The target was the cupin type-1 domain of putative germin-like protein 12-4 from rice (Oryza sativa subsp. japonica).

Target sequence: ANLDKPMDTTKSKAGSNVTLINVMKLAGLNTLSISMARIDYAPKGQNPPHTHPRATEILTVLEGSLYVGFVTSNQANRENKLFTKTLNKGDVFVFPQGLIHFQFNPSYDKPAVAIAALSSQNPGAITIANAVFGSHPPISDDVLAKAFQVDKKAMD

Starting minibinder sequence: SSERAELLLMAVIDALEGLNLSKGRLEAIRAIINATERKMRRYGASDIAYILLEIAKERIDEAERRQ

Here is the predicted structure of the unmutated complex.
Amino acid sequence: ANLDKPMDTTKSKAGSNVTLINVMKLAGLNTLSISMARIDYAPKGQNPPHTHPRATEILTVLEGSLYVGFVTSNQANRENKLFTKTLNKGDVFVFPQGLIHFQFNPSYDKPAVAIAALSSQNPGAITIANAVFGSHPPISDDVLAKAFQVDKKAMD
Amino acid sequence: SSERAELLLMAVIDALEGLNLSKGRLEAIRAIINATERKMRRYGASDIAYILLEIAKERIDEAERRQ
């Protein structure tokens, strides 16, 4: 896919679509430990909370605006800090390796587009919702109820 | 806090959009949305959190209708 071509996000379940960009892979030099992606975000679409276990990511906005952020690992007293920013065209943001991060397009009617570079040709991904709610076999209702501090009956 | 609500709501929206969830899971997610809303209204929350809440409510309503 060309870097300058929009992607139709209306068929994406998450409201975003990630296109790997082959221009960062050089023939015969595929060990350079870099990858690049274009992300297209529908209005109210997101690249949901996830982590890249093996890469730091740098992102810039090409079109529209994005609300982005990352969450620190546990700090003293089990606090986690959230660092967020609204990015406009040309703004840049860094998502440190291994940390939970996200992008969200809060516009009701305008798409957004970003380009990201990652410090690995194999960054990996763990999408938080898939892991927590979509694992096979499933995490037990008792465990989830306690983790989210909700009534066990609601989990049944 | 408002920041915890944003992350939780984004994850919930993703689950509702991307997974085939059982009735029990939908009930659990509804409970999570409701508890989050109560905390947001009691302690305050950002405009972003309220946009996410609106989306989450739309998505859970849609998912429940498919049941």
């Amino acid at each position: 896919a060309n870097l300058d071509k929009p992607m139709d996000t209306t068929k994406s379940k998450a409201g975003s679509n990630v296109t790997l960009i082959n221009v960062m892979k050089l023939a015969g030099l595929n060990t350079l430990s870099i990858s690049m992606a274009r992300i297209d975000y529908a209005p109210k679409g997101q690249n949901p909370p996830h982590t890249h276990p093996r890469a730091t990511e740098i992102l810039t906005v090409l079109e529209g605006s994005l609300y982005v952020g990352f969450v620190t690992s546990n700090q003293a007293n089990r606090e986690n800090k959230l660092f967020t920013k609204t990015l406009n065209k040309g703004d840049v943001f860094v998502f440190p390796q291994g940390l939970i991060h996200f992008q969200f397009n809060p516009s009701y009617d305008k798409p957004a587009v970003a380009i990201a570079a990652l410090s690995s040709q194999n960054p990996g991904a763990i999408t938080i919702a898939n892991a927590v709610f979509g694992s096979h076999p499933p995490i037990s209702d008792d465990v989830l109820a306690k983790a989210f501090q909700v009534d066990k009956k609601a989990m049944d | 806090s408002s920041e915890r609500a944003e992350l939780l709501l984004m994850a919930v929206i993703d689950a509702l959009e991307g997974l085939n969830l059982s009735k029990g899971r939908l009930e659990a997610i509804r409970a999570i949305i409701n508890a989050t809303e109560r905390k947001m209204r009691r302690y305050g929350a950002s405009d972003i959190a309220y946009i996410l809440l609106e989306i989450a409510k739309e998505r859970i309503d849609e998912a429940e209708r498919r049941q």

All structures and binding effects described here came from computation, not from measurement.

The first variant made the binder mutation L52->F, and its predicted binding was on par with that of the starting design, which remained the running best. On the binder's third helix, both the leucine and the phenylalanine rested against target F104. The larger ring found no new partner, although the binder shifted on the target and traded some contacts elsewhere.

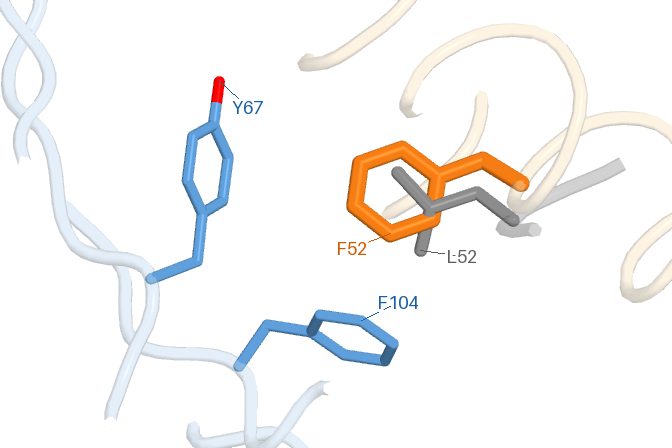
L52->F beside target Y67 and F104, with the old side chain in gray, the new one in orange and target residues in blue. Each close-up shows one of several predicted models, with close polar atoms joined by dashes; the description keeps to bonds found in a majority of the models.

With I51->L in place, modeled binding was stronger than for the running best. Isoleucine at this third-helix position had touched only target F104, whereas leucine also reached P106 and Y108. The two side chains are the same size, but leucine branches farther from the backbone, which probably suited the shape of this ring-lined patch. The variant became the running best.

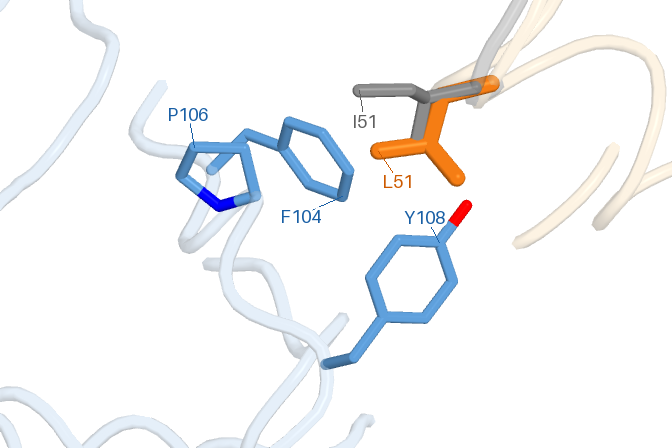
I51->L with target F104, P106 and Y108.

After E6->A and E27->K, the binder was predicted to hold the target more loosely than the running best did. On the first helix, E6 had leaned on target Y67 and hydrogen-bonded to it, while alanine hardly reached it. On the second helix, lysine gave up the glutamate's contact with target M155. Either loss could have mattered, and both mutations were dropped.

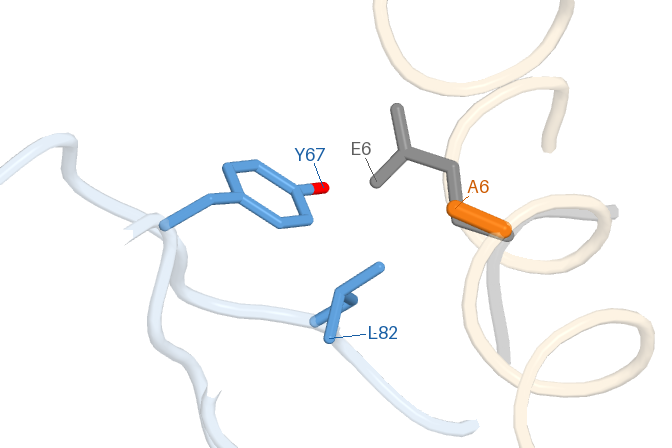
E6->A near target Y67 and L82.

The modeled complex suggested that D14->Y with L51->Y loosened binding relative to the running best. On the first helix, Y14 kept the aspartate's contacts with target P48 and A129 and added A14 and T127. Binder Y51 gained a hydrogen bond to the backbone of target P106 but lost Y108. Meanwhile, binder L7 came away from target V71 and F102, so the bulky rings may have disturbed the wider fit.

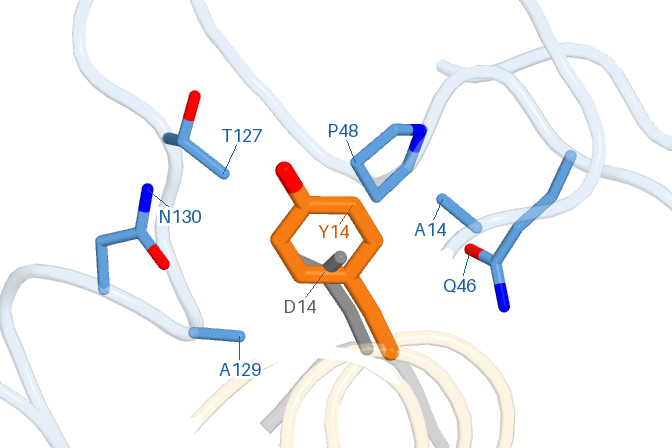
D14->Y among target A14, P48, T127 and A129.

Against the running best, E27->W with I29->M was predicted to leave binding essentially unchanged. Both sat on the second helix. Tryptophan spread across target K153 through D156, where glutamate had met only M155, and methionine took over the isoleucine's contact with target F133. Contacts with target N130, L144 and V150 were lost elsewhere, perhaps offsetting the extra coverage. Neither mutation was kept.

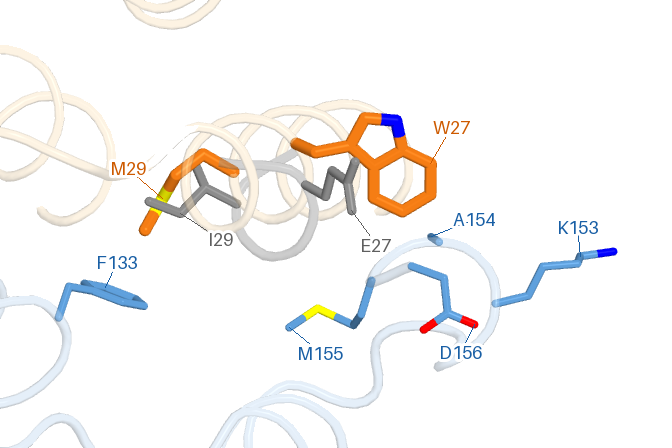
E27->W and I29->M with target F133 and K153 through D156.

For A11->I together with L19->S, the affinity prediction came out flat. On the first helix, alanine had only grazed target P49 and A129, while isoleucine settled against those as well as I128 and F133. In the binder's following loop, however, serine surrendered the leucine's contacts with target N130, F133 and G134. A hydrophobic gain at one site may have canceled a loss at the other, and the running best stood.

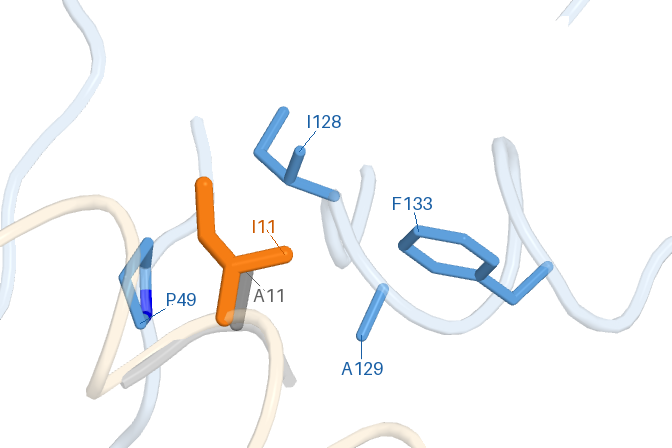
A11->I with target P49, I128, A129 and F133.

Predicted binding after I32->L and I55->Q was worse than that of the running best. On the second helix, L32 still met target F148 and V150 but no longer F133. On the third, the polar glutamine stayed beside target K44 but lost F104. Each mutation thus removed nonpolar contact with a target phenylalanine, a plausible cost that this pair alone could not apportion.

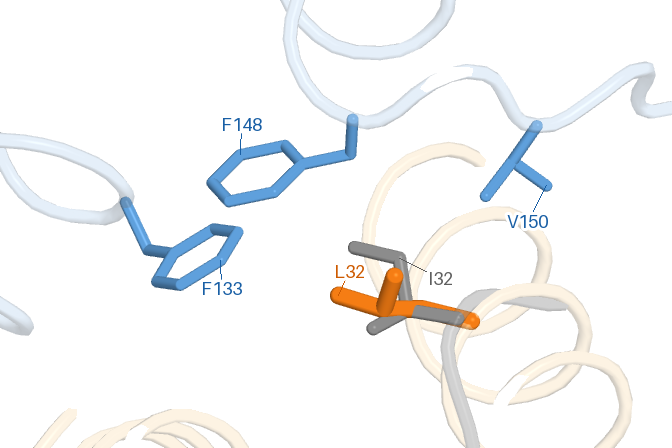
I32->L beside target F133, F148 and V150.

With L52->I in place, computed binding was about the same as for the running best, so leucine stayed. Isoleucine lay against target F104, just as leucine and phenylalanine had. This third-helix position seemed to accept several hydrophobic shapes without favoring any of them.

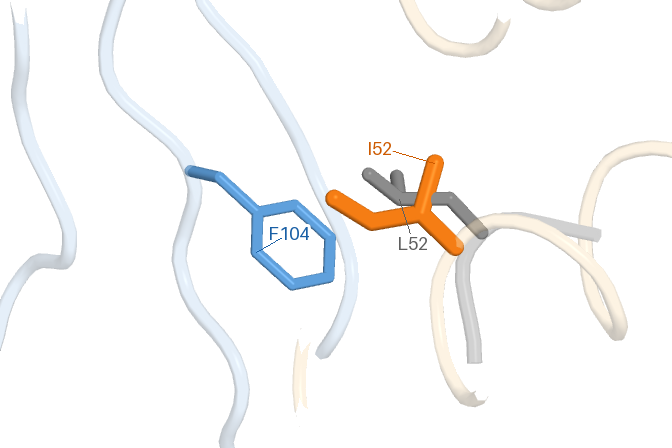
L52->I next to target F104.

After G18->T, the binder was expected to hold on about as tightly as the running best did. Glycine, at the end of the first helix, had made no lasting contact, and threonine supplied a side chain that reached target A14. That small addition, accompanied by gains and losses elsewhere, was apparently not enough by itself, and the variant was set aside.

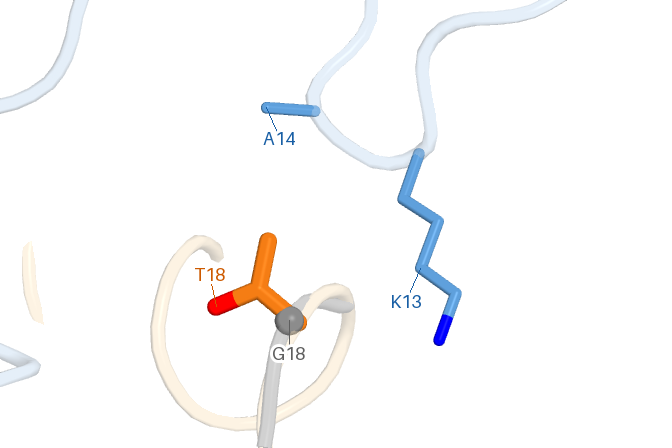
G18->T near target K13 and A14.

Modeling of E27->W with A35->S suggested no real change in binding from the running best. Tryptophan retained the glutamate's contact with target M155 and added D156. Farther along the second helix, serine lost the alanine's faint touch on target V150. Once again, a large ring against this stretch of the target came with no net benefit, and neither mutation went forward.

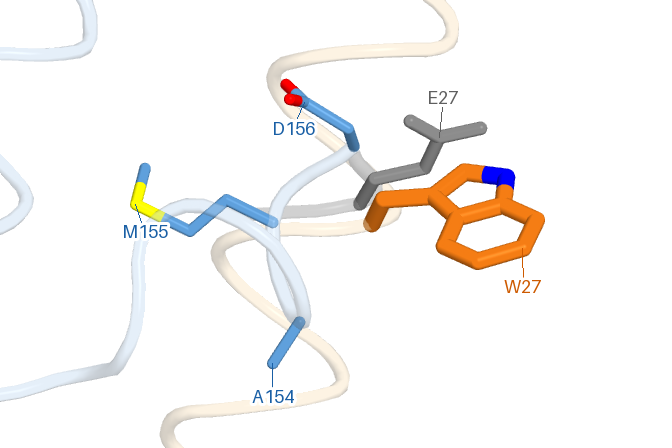
E27->W alongside target A154, M155 and D156.

The pair E27->Y and A31->W was predicted to make neither a better nor a poorer binder than the running best, which stayed in place. Tyrosine extended beyond target M155 to A154 and D156, hydrogen-bonding to the A154 backbone. Tryptophan added target Q149 and A154 to the alanine's contact with V150. Yet binder I29 and I32 both left target F133, so the second helix may simply have exchanged one foothold for another.

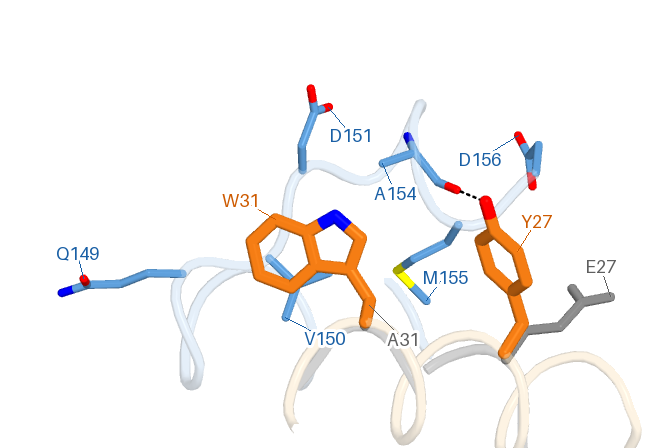
A31->W and E27->Y with target Q149, V150, A154, M155 and D156.

R25->V sent predicted affinity down from the running best. From the second helix, arginine had formed a salt bridge with target D141, hydrogen-bonded to the backbone of F133 and I139, and lain against L144. Valine, short and uncharged, kept no consistent contact. The site appeared to need both the reach of arginine and its positively charged, hydrogen-donating tip.

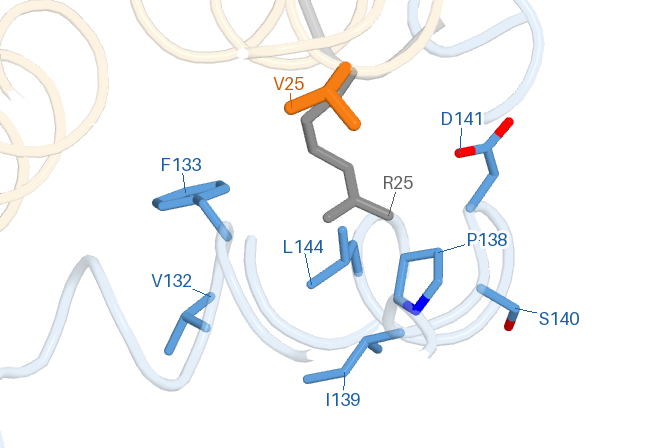
R25->V near target F133, I139, D141 and L144.

Computed binding after A11->I and G18->T was better than that of the running best, and both were carried forward. Isoleucine again filled the space by target P49, I128, A129 and F133 that alanine had scarcely reached, while threonine met target K13 and A14 where glycine had no partner. Since G18->T alone had been neutral, I11 probably supplied much of the gain, possibly with help from T18. The result also hinted that L19->S had masked the isoleucine's benefit earlier.

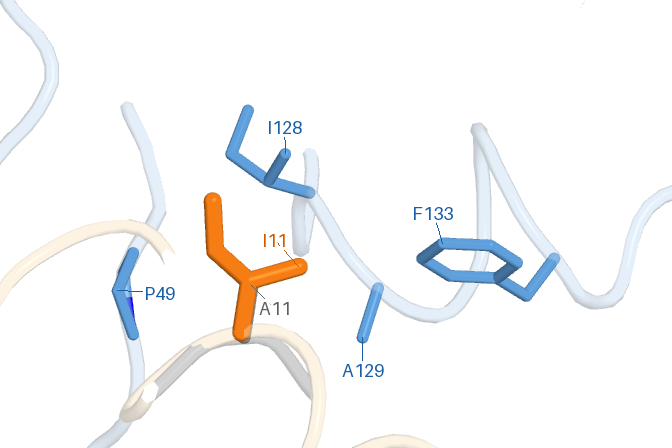
A11->I among target P49, I128, A129 and F133.

With N34->D in place, predicted binding matched that of the new running best, and asparagine was retained. Neither side chain engaged the target in a sustained way from this spot on the second helix, which likely explained why the added negative charge mattered so little.

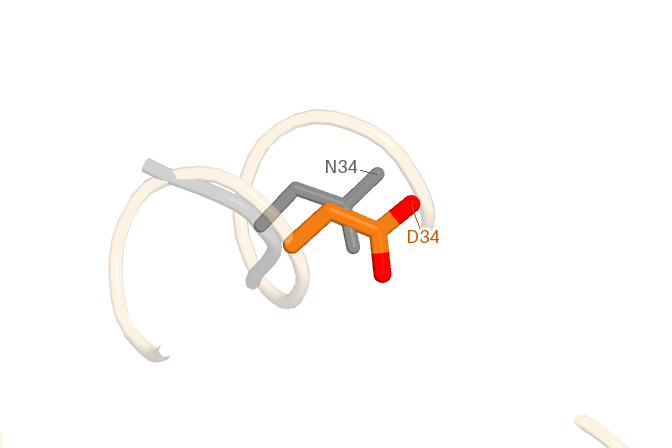
N34->D, with no target residue close enough to be shown.

After I32->L alone, the modeled binder gripped the target about as tightly as the running best did. Isoleucine had touched target F133, F148 and V150, and leucine held none of them reliably, so the contacts did not explain this tolerance. The result pointed toward I55->Q as the costlier half of the earlier pair, although the binder had changed in between. I32 stayed.

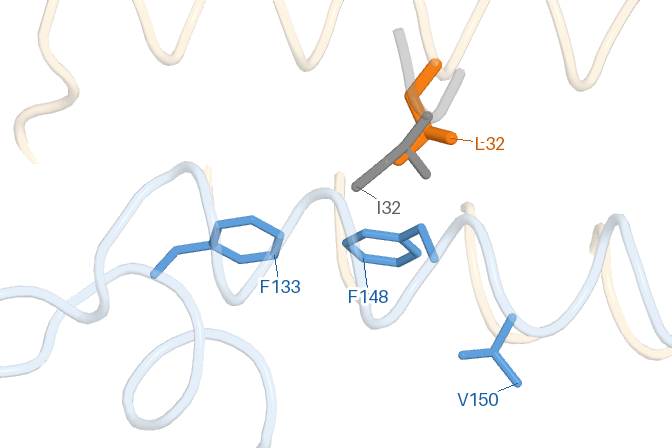
I32->L with target F133, F148 and V150.

The modeled complex suggested that M10->S greatly loosened binding compared with the running best. From the first helix, methionine had nestled against target Q46, P49 and F102. Serine preserved the backbone hydrogen bond to Q46, but its only remaining packing partner was P49, and binder L7 lost target F102 as well. The long, flexible, nonpolar side chain therefore looked like an anchor that the hydrogen bond could not replace.

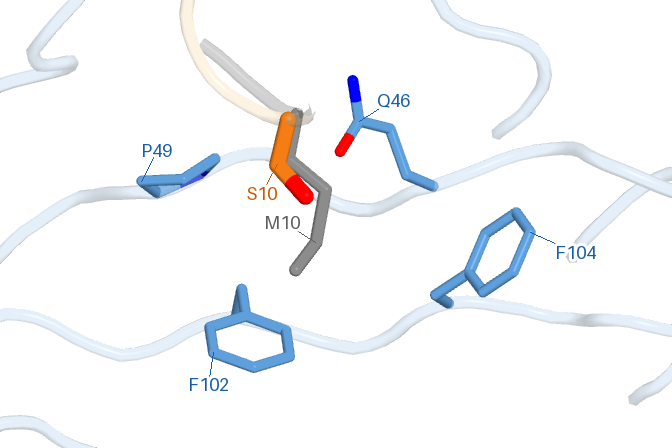
M10->S among target Q46, P49, F102 and F104.

Against the running best, L8->M with Y43->D was predicted to make little difference, and neither was adopted. On the first helix, methionine sat against target F148 as leucine had, one greasy side chain standing in for another. Binder position 43, on the second helix, had no stable target partner as either tyrosine or aspartate.

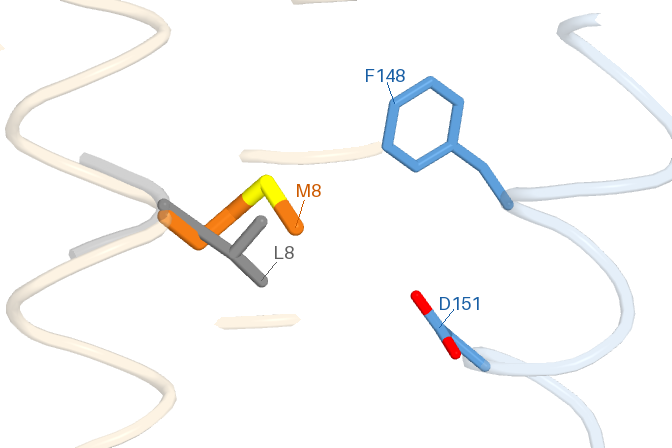
L8->M near target F148 and D151.

E3->T left expected affinity level with the running best and was not kept. Near the start of the first helix, glutamate and threonine both touched target L82. A leucine side chain offers no charge to pair with, so the glutamate's charge was probably dispensable there.

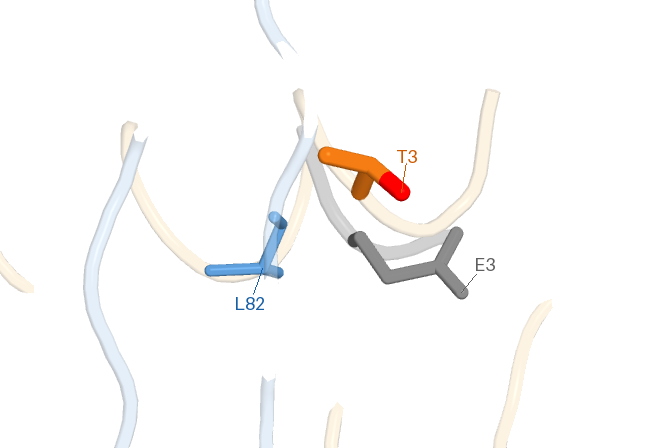
E3->T beside target L82.

Predicted binding after A28->L and L51->I was slightly better than that of the running best, and both were kept. On the second helix, leucine reached target L144 and A145, a nonpolar helical surface that alanine had not engaged. Returning binder position 51 to isoleucine gave up target P106 and Y108, leaving F104. Because leucine had earlier been preferable at 51, the new contact at 28 may have outweighed a cost there, but A28->L was never tested alone.

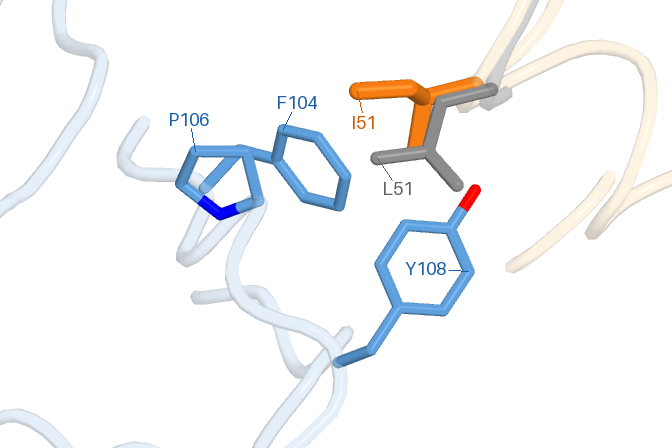
L51->I with target F104, P106 and Y108.

That variant was the best overall. It differed from the start by A11->I, G18->T and A28->L, and it was predicted to bind far better than the starting design, with a confidently modeled interface.

Final binder sequence: SSERAELLLMIVIDALETLNLSKGRLELIRAIINATERKMRRYGASDIAYILLEIAKERIDEAERRQ

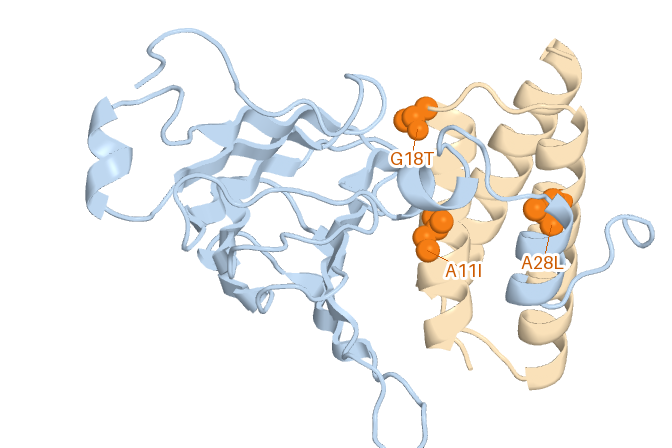
The whole final complex, with the target in pale blue, the binder in pale orange and the side chains that differ from the start as orange spheres.

Taken together, the predictions favored a binder that covered the target's nonpolar patches with well-fitted, mostly aliphatic side chains. On the first helix, that meant a long methionine at 10 against target Q46, P49 and F102, and isoleucine at 11 against P49, I128, A129 and F133, accompanied by threonine at 18 and probably leucine at loop position 19. On the second helix, they favored arginine at 25 for target D141 and the nearby backbone, and more tentatively leucine at 28 for L144 and A145. On the third, they favored hydrophobic residues at 51, 52 and 55 around target F104. Leucine beat isoleucine at 51 in the only direct comparison, even though the final design lacked it.

The clearest things to avoid, by these predictions, were shortening binder M10 to a small polar residue and stripping R25 of its reach and charge. Paired mutations also cautioned against alanine at 6 with lysine at 27, tyrosines at 14 and 51, and glutamine at 55. Variants with large aromatics at binder positions 27 and 31 reached more of the target locally, but lost contacts elsewhere and brought no predicted gain.